# Fitting an antibody to a Patulibacter tautomerase-domain protein

A tryptophan offers both its broad ring and its strand backbone at one edge of this binding site, which also takes in a loop and a helix dotted with charges. The target is a 4-oxalocrotonate tautomerase domain-containing protein from Patulibacter, and the binder is an antibody Fv.

Target: MPILHVRALPTHDPTDVRSVVEGLCEDVAAATGIALAEISVTWTWLAAGHYATGGTAGAAQAEDEHPILVDVLVADRHPQERIERLLLAVADGLGRRTEVTRENVVVTAVPVRSGHVLGRGRIERW

Starting design: VH: EVKLEESGGGLVQPGGSMKLSCAASGFKFSETFMDWVRQSPEKGLEWVAEIETKGLSYATNYAESVKGRFTISRDDSRSVVYLQMNNLKPEDTGIYYCTGKLLLYWGQGTTLTVSS VL: DIVLTQSPASLAVSLGQRATISCRASESLFDDNLSQLNWFQQKAGQPPKFLIYAAAILVSGVPARFSGSGSGTDFSLIIHPVEEDDTAVYFCQQSASDVWTFGGGTKLEIK

Predicted structure:
């Protein structure tokens, strides 16, 4: 862990999702010092009309509406400064790798308590 | 401004070899997949090959009709993609387009003619 | 390989009217919550130009009179109202598999 879940409406220009998700893993590792092997990123395209903001459903990625949504599941042992660097690295990474500017990305840290992760067949504690 | 310029086309006999080059500018070449697409009156548009980025180990993929005969490669320091074509056949005749970013960017094309 | 069949092979449409071009795939193009079907325009002497991706999403700079629809195996490109500048060959293309394929093309003429 961390585990990033990205949700986006289709972009107007083609997005090379494989290159983006791999790049985001590297961006997070570089910004936080967390080992690359511990970082997971998933990408979900939201169908047209399946994402509303302010009561308006979107069909495709807009410049200043329907921000890309990223949930970051992260162990609650990290200092606040590291969490902030993580969030910024995700938004900046998406801004460099897609048509979306970093200002149209919402990144949310979801802290996970010790003992609330099962990984590699074991309850993880910290 | 995005720009793709192909070169290296021409006339070649069956069984011969040819190497195409494509010079790229105006975008982040090293972070972009590059493809070759060809066009002929007989077969229309036909995807030929793709090369991925360094982060994906420069992985390649080929149309079945060219596997074993064509090799796509890239030089990120020079922003150039290549297509080495060996054992050419008359059916390889066509206009070869350099493309980038999942077919968003296109060059003007270079013509290959494979004929006796 | 996924086969894309376009119809009609050619189409003549009066200025200001609606043109509809069809593309049928040999298997479903639905993958990763998107219909992986794209549309290209090619004018004489030029390379193809990307118009629509994921069945219905207009590429940046493409006029709103172009639209796309469909899902699964059946897709349409719609041009309304048709303008003289729309004289071209239109191609569908799929990116649902690792081997990309194109339709045979539909020639649009303005009569």
């Amino acid at each position: 862990m961390p585990i990033l879940h990205v949700r986006a409406l289709p972009t107007h220009d083609p997005t090379d999702v494989r290159s983006v998700v791999e790049g985001l893993c590297e961006d997070v590792a570089a910004a936080t010092g967390i080992a690359l092997a511990e970082i997971s990123v998933t990408w979900t395209w939201l169908a047209a009309g399946h994402y509303a903001t302010g009561g308006t459903a979107g069909a495709a990625q807009a410049e200043d509406e329907h921000p890309i949504l990223v949930d970051v599941l992260v162990a609650d042992r990290h200092p606040q400064e590291r969490i902030e660097r993580l969030l910024l690295a995700v938004a900046d990474g998406l801004g460099r790798r897609t048509e979306v500017t970093r200002e149209n990305v919402v990144v949310t840290a979801v802290p996970v308590r010790s003992g609330h992760v099962l990984g590699r067949g074991r309850i993880e504690r910290w | 401004e995005v720009k793709l310029e192909e070169s290296g086309g021409g006339l070649v006999q069956p069984g011969g070899s040819m190497k195409l080059s494509c010079a790229a500018s105006g975008f982040k070449f090293s972070e972009t997949f590059m493809d070759w697409v060809r066009q002929s009156p007989e077969k229309g548009l036909e995807w030929v090959a793709e090369i991925e980025t360094k982060g994906l180990s420069y992985a390649t993929n080929y149309a079945e009709s060219v596997k074993g005969r064509f090799t796509i490669s890239r030089d990120d320091s020079r922003s150039v993609v290549y297509l080495q074509m060996n054992n050419l056949k008359p059916e390889d005749t066509g206009i070869y387009y350099c493309t980038g970013k999942l077919l968003l960017y296109w060059g003007q094309g270079t013509t290959l003619t494979v004929s006796s | 390989d996924i086969v894309l069949t376009q119809s009609p092979a050619s189409l003549a449409v009066s200025l200001g009217q609606r043109a509809t071009i069809s593309c049928r795939a040999s298997e479903s193009l639905f993958d990763d919550n998107l219909s992986q079907l794209n549309w290209f325009q090619q004018k004489a002497g030029q390379p193809p130009k990307f118009l629509i991706y994921a069945a219905a999403i207009l590429v940046s700079g493409v006029p709103a009179r172009f639209s796309g629809s469909g899902s699964g195996t059946d897709f349409s490109l719609i041009i309304h109202p048709v303008e003289e500048d729309d004289t071209a060959v239109y191609f569908c293309q799929q990116s649902a598999s690792d081997v990309w394929t194109f339709g045979g093309g539909t020639k649009l003429e303005i009569k």

Every structure and outcome here comes from computation, and none from an assay. Numbering runs sequentially along each chain. Binder residues are labelled heavy or light, while unlabelled ones, like that tryptophan, W45, belong to the target. Each step makes swaps in the template, the best design so far.

## Step 1: Heavy F33K and T53Y, light L58S

Heavy F33 rests against D16 and R18, heavy T53 grazes S19, and the backbone of light L58 hydrogen-bonds to H12. With these swaps, the binder is predicted to bind about as before, so the template stays.

Heavy Y53 meets S19 and hydrogen-bonds to E22, heavy K33 only brushes D16, and light S58 keeps the backbone bond. Gains and losses may cancel.

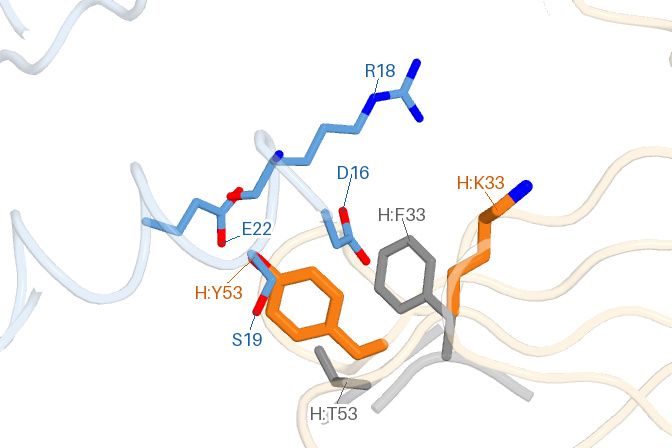
Heavy T53Y and F33K near D16, R18, S19 and E22, with old side chains gray, new ones orange and target residues blue. Only one of the repeated predictions is pictured each time, with dashes for its possible hydrogen bonds; a bond that most other predictions lack is treated as absent in the text.

## Step 2: Heavy E31Y

Heavy E31, in CDR-H1, just reaches S19. With tyrosine here, predicted binding goes down. The variant has no reliable modelled placement, so contacts cannot explain the loss.

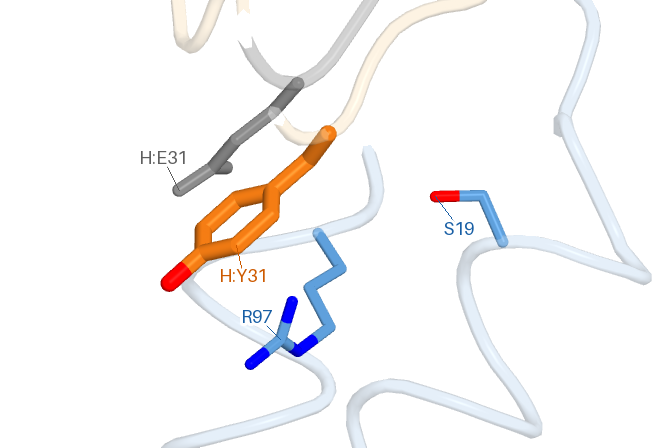
Heavy E31Y with target S19 and R97.

## Step 3: Heavy F33R, E52Q and K101D

Heavy F33 lies against D16 and R18, heavy E52 forms a salt bridge with R18, and heavy K101 skims P14. The variant's predicted affinity comes out behind the template's. Its pose is uncertain, and the missing salt bridge partner is only one possible cause.

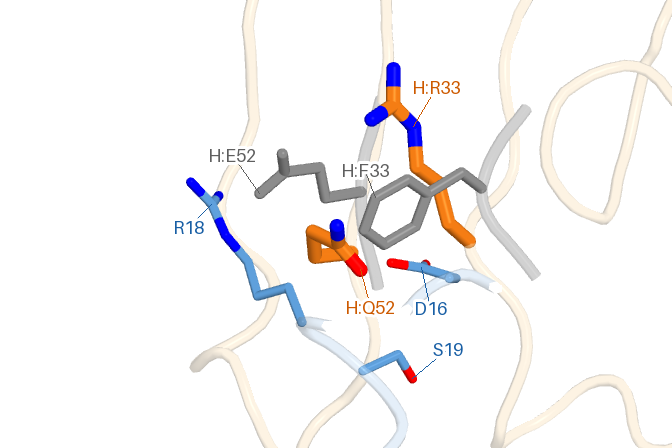
Heavy F33R and E52Q with target D16, R18 and S19.

## Step 4: Heavy E31D and L56V, light S60D

Heavy E31 grazes S19, heavy L56 brushes R18 and E22, and light S60 hydrogen-bonds to D13. Grafting these swaps onto the template loosens its predicted grip. No dependable structure emerges, though a new carboxylate beside D13 could be repelled.

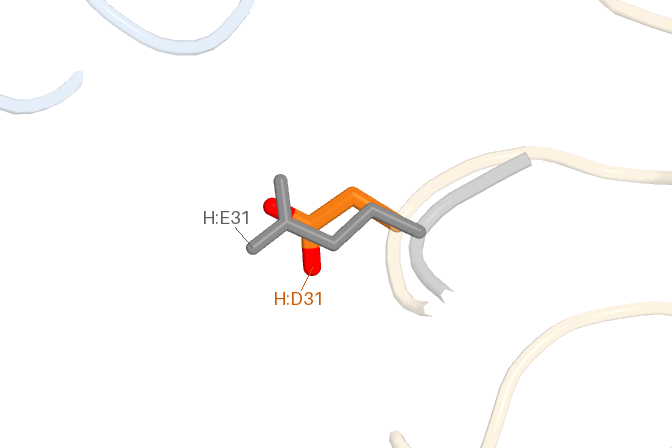
Heavy E31D, with no target residue close enough to draw.

## Step 5: Heavy E52Q and G55V, light D31Y

Heavy E52 pairs with R18, heavy G55 just reaches E22, and light D31 has no steady partner. The combination is predicted to be unfavorable for binding. Its contacts are unresolved; neutralizing heavy E52 is again a suspect, but is not tested alone.

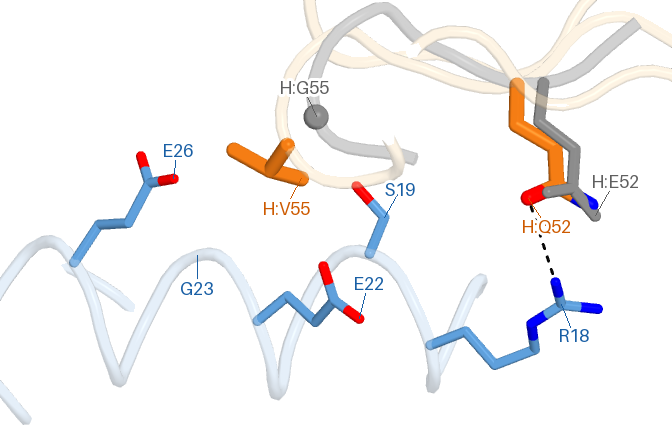
Heavy G55V and E52Q with target R18, S19, E22 and E26.

## Step 6: Heavy F33D

Aspartate replaces the ring that leans on D16 and R18. The binder is now expected to bind less readily. The geometry is uncertain, but placing a negative charge near D16 plausibly causes repulsion.

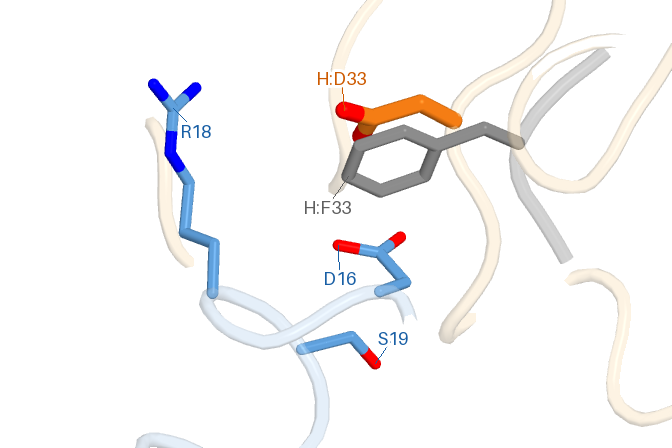
Heavy F33D with target D16, R18 and S19.

## Step 7: Light L34I

Light L34, in CDR-L1, nestles against P10 and W45. With isoleucine, computed binding goes down, and no clear pose remains. Isoleucine is just as greasy but branches nearer the backbone, which suggests that shape matters here.

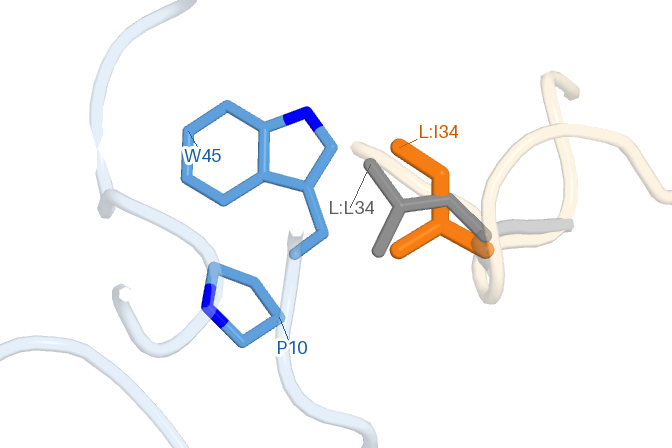
Light L34I with target P10 and W45.

## Step 8: Heavy L102R, light L58F and S60G

Heavy L102, in CDR-H3, covers P14 and D16. Light L58 bonds through its backbone to H12, and light S60 bonds to D13. In predicted affinity, this variant trails the template. Without a trustworthy pose, lost nonpolar packing and the missing serine hydroxyl both remain candidate causes.

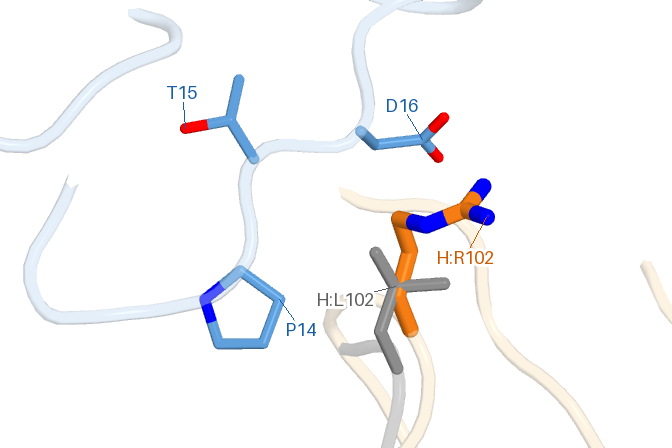
Heavy L102R with target P14, T15 and D16.

## Step 9: Heavy K101H, light D32Y and V59Y

The old contacts are all faint: heavy K101 with P14, light D32 with W45, and light V59 with H12 and D13. Adding these swaps weakens the modelled grip. The new rings may crowd the interface, but their placement is too uncertain to tell.

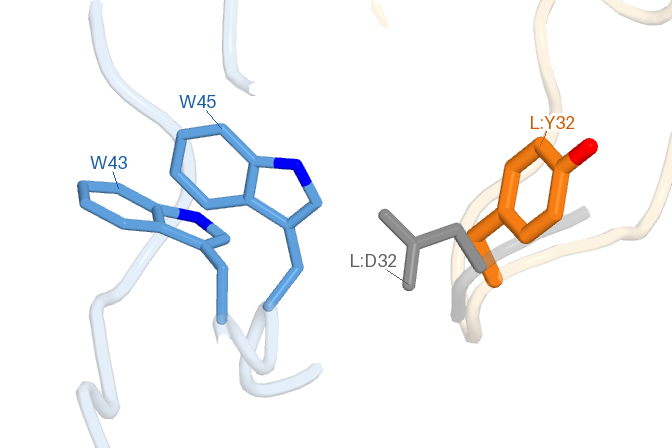
Light D32Y, laid onto the earlier design's pose, with target W43 and W45.

## Step 10: Heavy T53I and G55V, light D32N

In CDR-H2, heavy T53 and heavy G55 skim the helix at S19 and E22 respectively, while light D32 grazes W45. Together the swaps are predicted to be favorable for binding, and the variant becomes the template.

Heavy I53 presses on S19, and heavy V55 on E22 and E26. Light N32 lies against W45 and hydrogen-bonds to the backbone of W43 and W45. The larger side chains probably fill space along the helix, and an amide can donate hydrogen bonds where a carboxylate cannot, but no single swap can take the credit. Elsewhere, heavy F33 gains S19, heavy L104 loses P14, and light I57 loses H12 and A60.

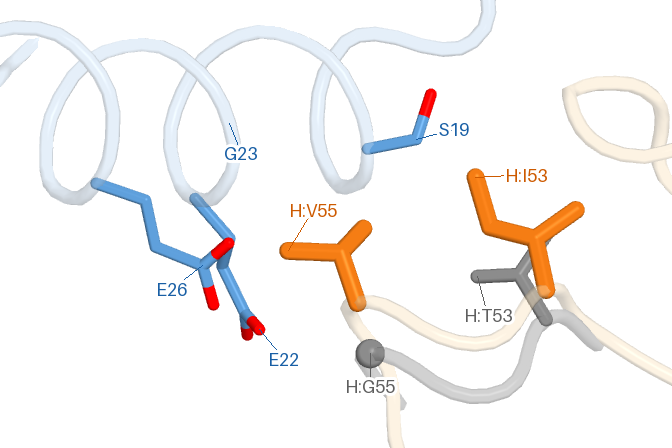
Heavy G55V and T53I with target S19, E22, G23 and E26.

## Step 11: Heavy L56F and K101R, light Y53F

Heavy L56 now sits against R18 and E22, and heavy K101 brushes D13 and P14. Light Y53, a framework residue, lies across T11, D13 and P14 and hydrogen-bonds to T11. So altered, the binder is predicted to bind less readily. The pose is unresolved, but phenylalanine lacks tyrosine's hydroxyl, which may cost the bonds to T11.

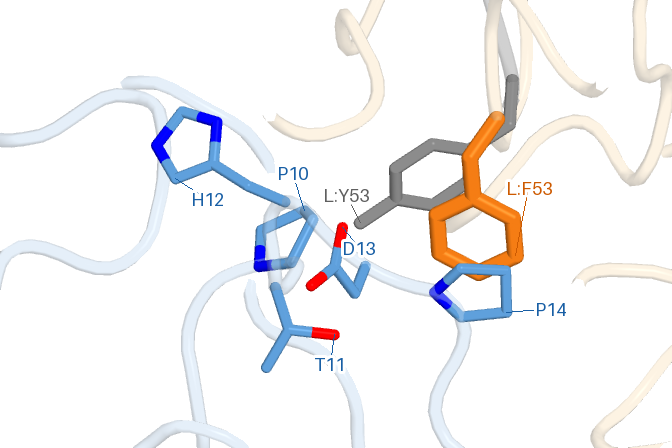
Light Y53F with the target loop from P10 to P14.

## Step 12: Heavy E31Y

In the current template, heavy E31 lightly touches R96. With tyrosine, predicted binding goes up, and the swap is carried forward.

Heavy Y31 settles against R96 and R97, whose flat charged groups probably suit an aromatic ring. Heavy K28 gains a bond to the G95 backbone and heavy V55 reaches S19, though the backbone bonds involving light N32 and light S60 drop out. The same swap loses in step 2, so its value apparently depends on the surrounding design.

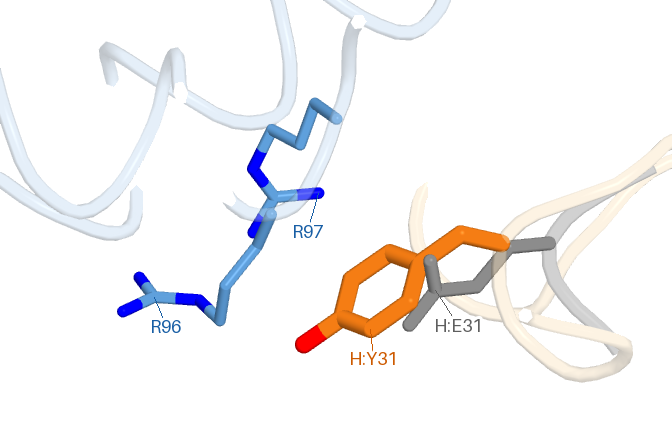
Heavy E31Y with target R96 and R97.

## Step 13: Heavy E52R and L56Y, light L34P

Heavy E52 pairs with R18, heavy L56 contacts R18, S19 and E22, and light L34 rests on W45. The variant's computed affinity comes out far behind the template's. No reliable pose shows why, but charge reversal beside R18 and a backbone-constraining proline are both plausible liabilities.

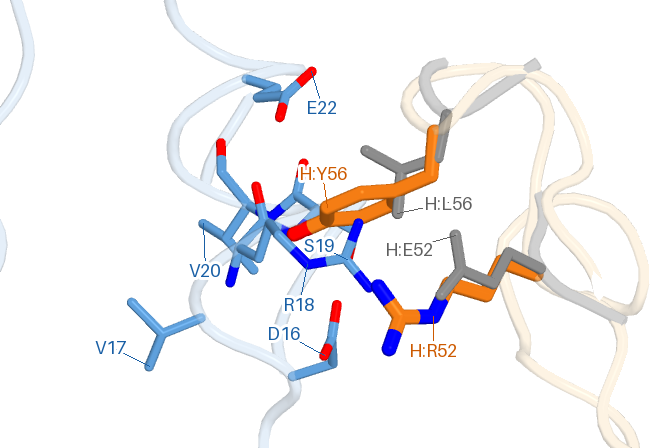
Heavy L56Y and E52R, laid onto the earlier design's pose, with target D16, R18, S19 and E22.

## Step 14: Heavy F33R and K101N, light A96Y

Heavy F33 lies against D16 and S19, heavy K101 skims D13 and P14, and light A96, in CDR-L3, makes no steady contact. Grafting in these swaps greatly improves the predicted grip, giving a new template.

The contacts do not explain so large a gain. Heavy R33 only grazes D16, heavy N101 only grazes P14, and light Y96 finds no lasting partner. Light N32 regains its bonds to the strand, while heavy K28 loses G95, and heavy E52 gives up its salt bridge and sits near the like-charged D16. Arginine might offset that gathering of negative charge, although it also appears in step 3's losing set.

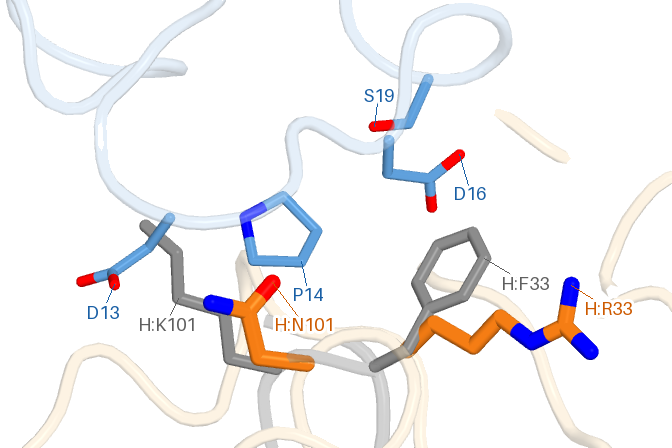
Heavy F33R and K101N with target D13, P14, D16 and S19.

## Step 15: Light S60T

Light S60, in CDR-L2, hydrogen-bonds to D13 through both backbone and side chain. The swap is predicted to be roughly neutral for binding, so serine stays. Threonine makes the same bonds, presumably because it keeps the hydroxyl.

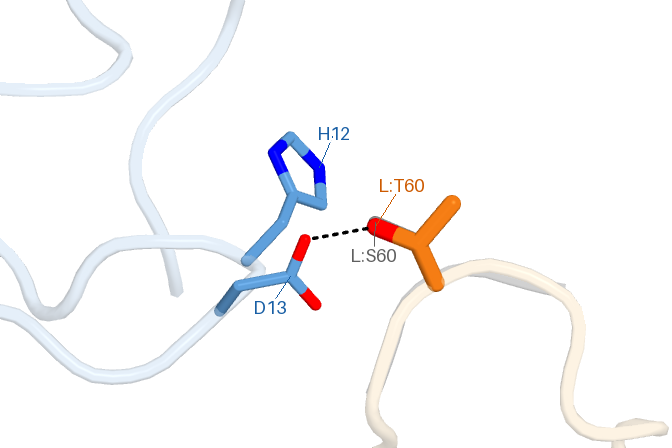
Light S60T with target H12 and D13.

## Step 16: Light N32V, I57Y and S60N

Light N32 holds the strand at W43 and W45, light I57 sits on P10, and light S60 bonds to D13. Carrying these swaps, the binder is expected to bind far less readily. Its placement is unclear, but valine's inability to form side-chain hydrogen bonds may contribute.

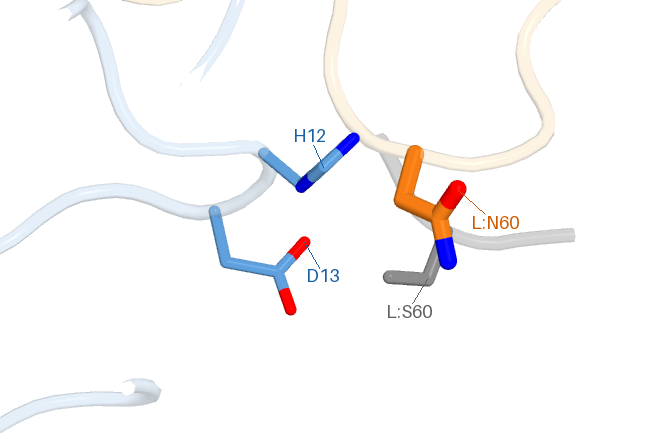
Light S60N with target H12 and D13.

## Step 17: Heavy K28R, Y31G and L104I

Heavy K28 bonds to the R96 backbone, heavy Y31 leans on R96 and R97, and heavy L104 contacts D13. With these swaps, predicted binding goes down sharply.

Heavy R28 only brushes R96, heavy G31 has no steady contact, and heavy I104 shifts to P14. Letting go of the arginine patch is the likely cost, though the swaps are not separated.

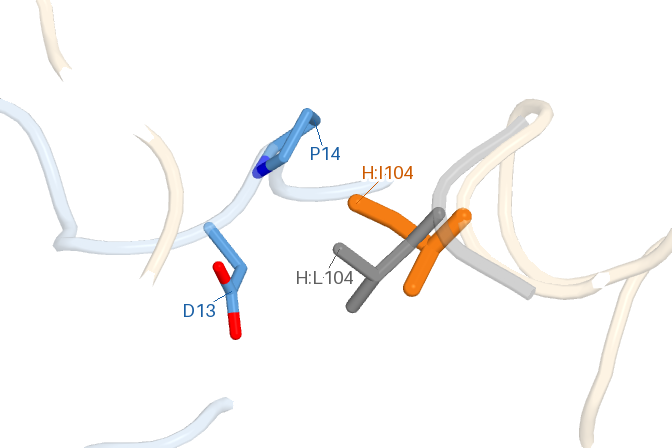
Heavy L104I with target D13 and P14.

## What the predictions favor

The best design is the template from step 14. It carries heavy E31Y, F33R, T53I, G55V and K101N, plus light D32N and A96Y.

Final design: VH: EVKLEESGGGLVQPGGSMKLSCAASGFKFSYTRMDWVRQSPEKGLEWVAEIEIKVLSYATNYAESVKGRFTISRDDSRSVVYLQMNNLKPEDTGIYYCTGNLLLYWGQGTTLTVSS VL: DIVLTQSPASLAVSLGQRATISCRASESLFDNNLSQLNWFQQKAGQPPKFLIYAAAILVSGVPARFSGSGSGTDFSLIIHPVEEDDTAVYFCQQSYSDVWTFGGGTKLEIK

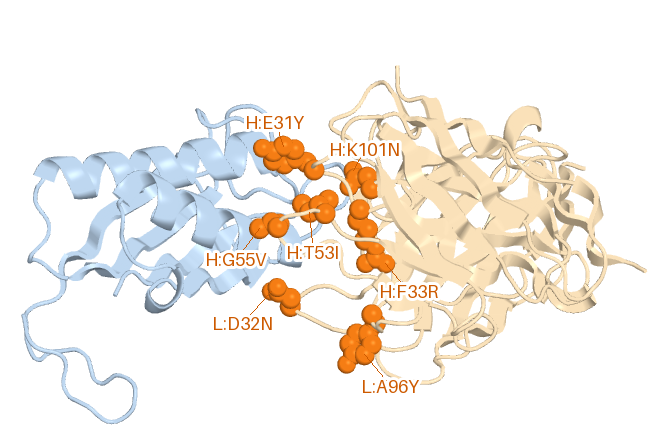
The whole final complex, with the target pale blue, the binder pale orange and side chains that differ from the start as orange spheres.

At the W43–W45 strand, the predictions favor an amide at light 32 to bond with the backbone alongside light N33, and leucine over isoleucine at light 34. Along the helix from R18 to E26, they favor aliphatic side chains at heavy 53, 55 and 56. Tyrosine at heavy 31 suits R96 and R97, but helps only with step 10's swaps in place.

The loop from P10 to D16 is held by hydroxyls at light 53 and 60, with serine or threonine serving at the latter, and by nonpolar side chains at light 50 and 57 and heavy 102 and 104. Heavy R33, heavy N101 and light Y96 are favored as a set, for reasons that remain unclear.

The predictions argue against aspartate at heavy 33. On weaker evidence from combined swaps, they also discourage replacing heavy E52, removing the loop-facing hydroxyls, or giving up the light N32 amide or the heavy Y31 ring.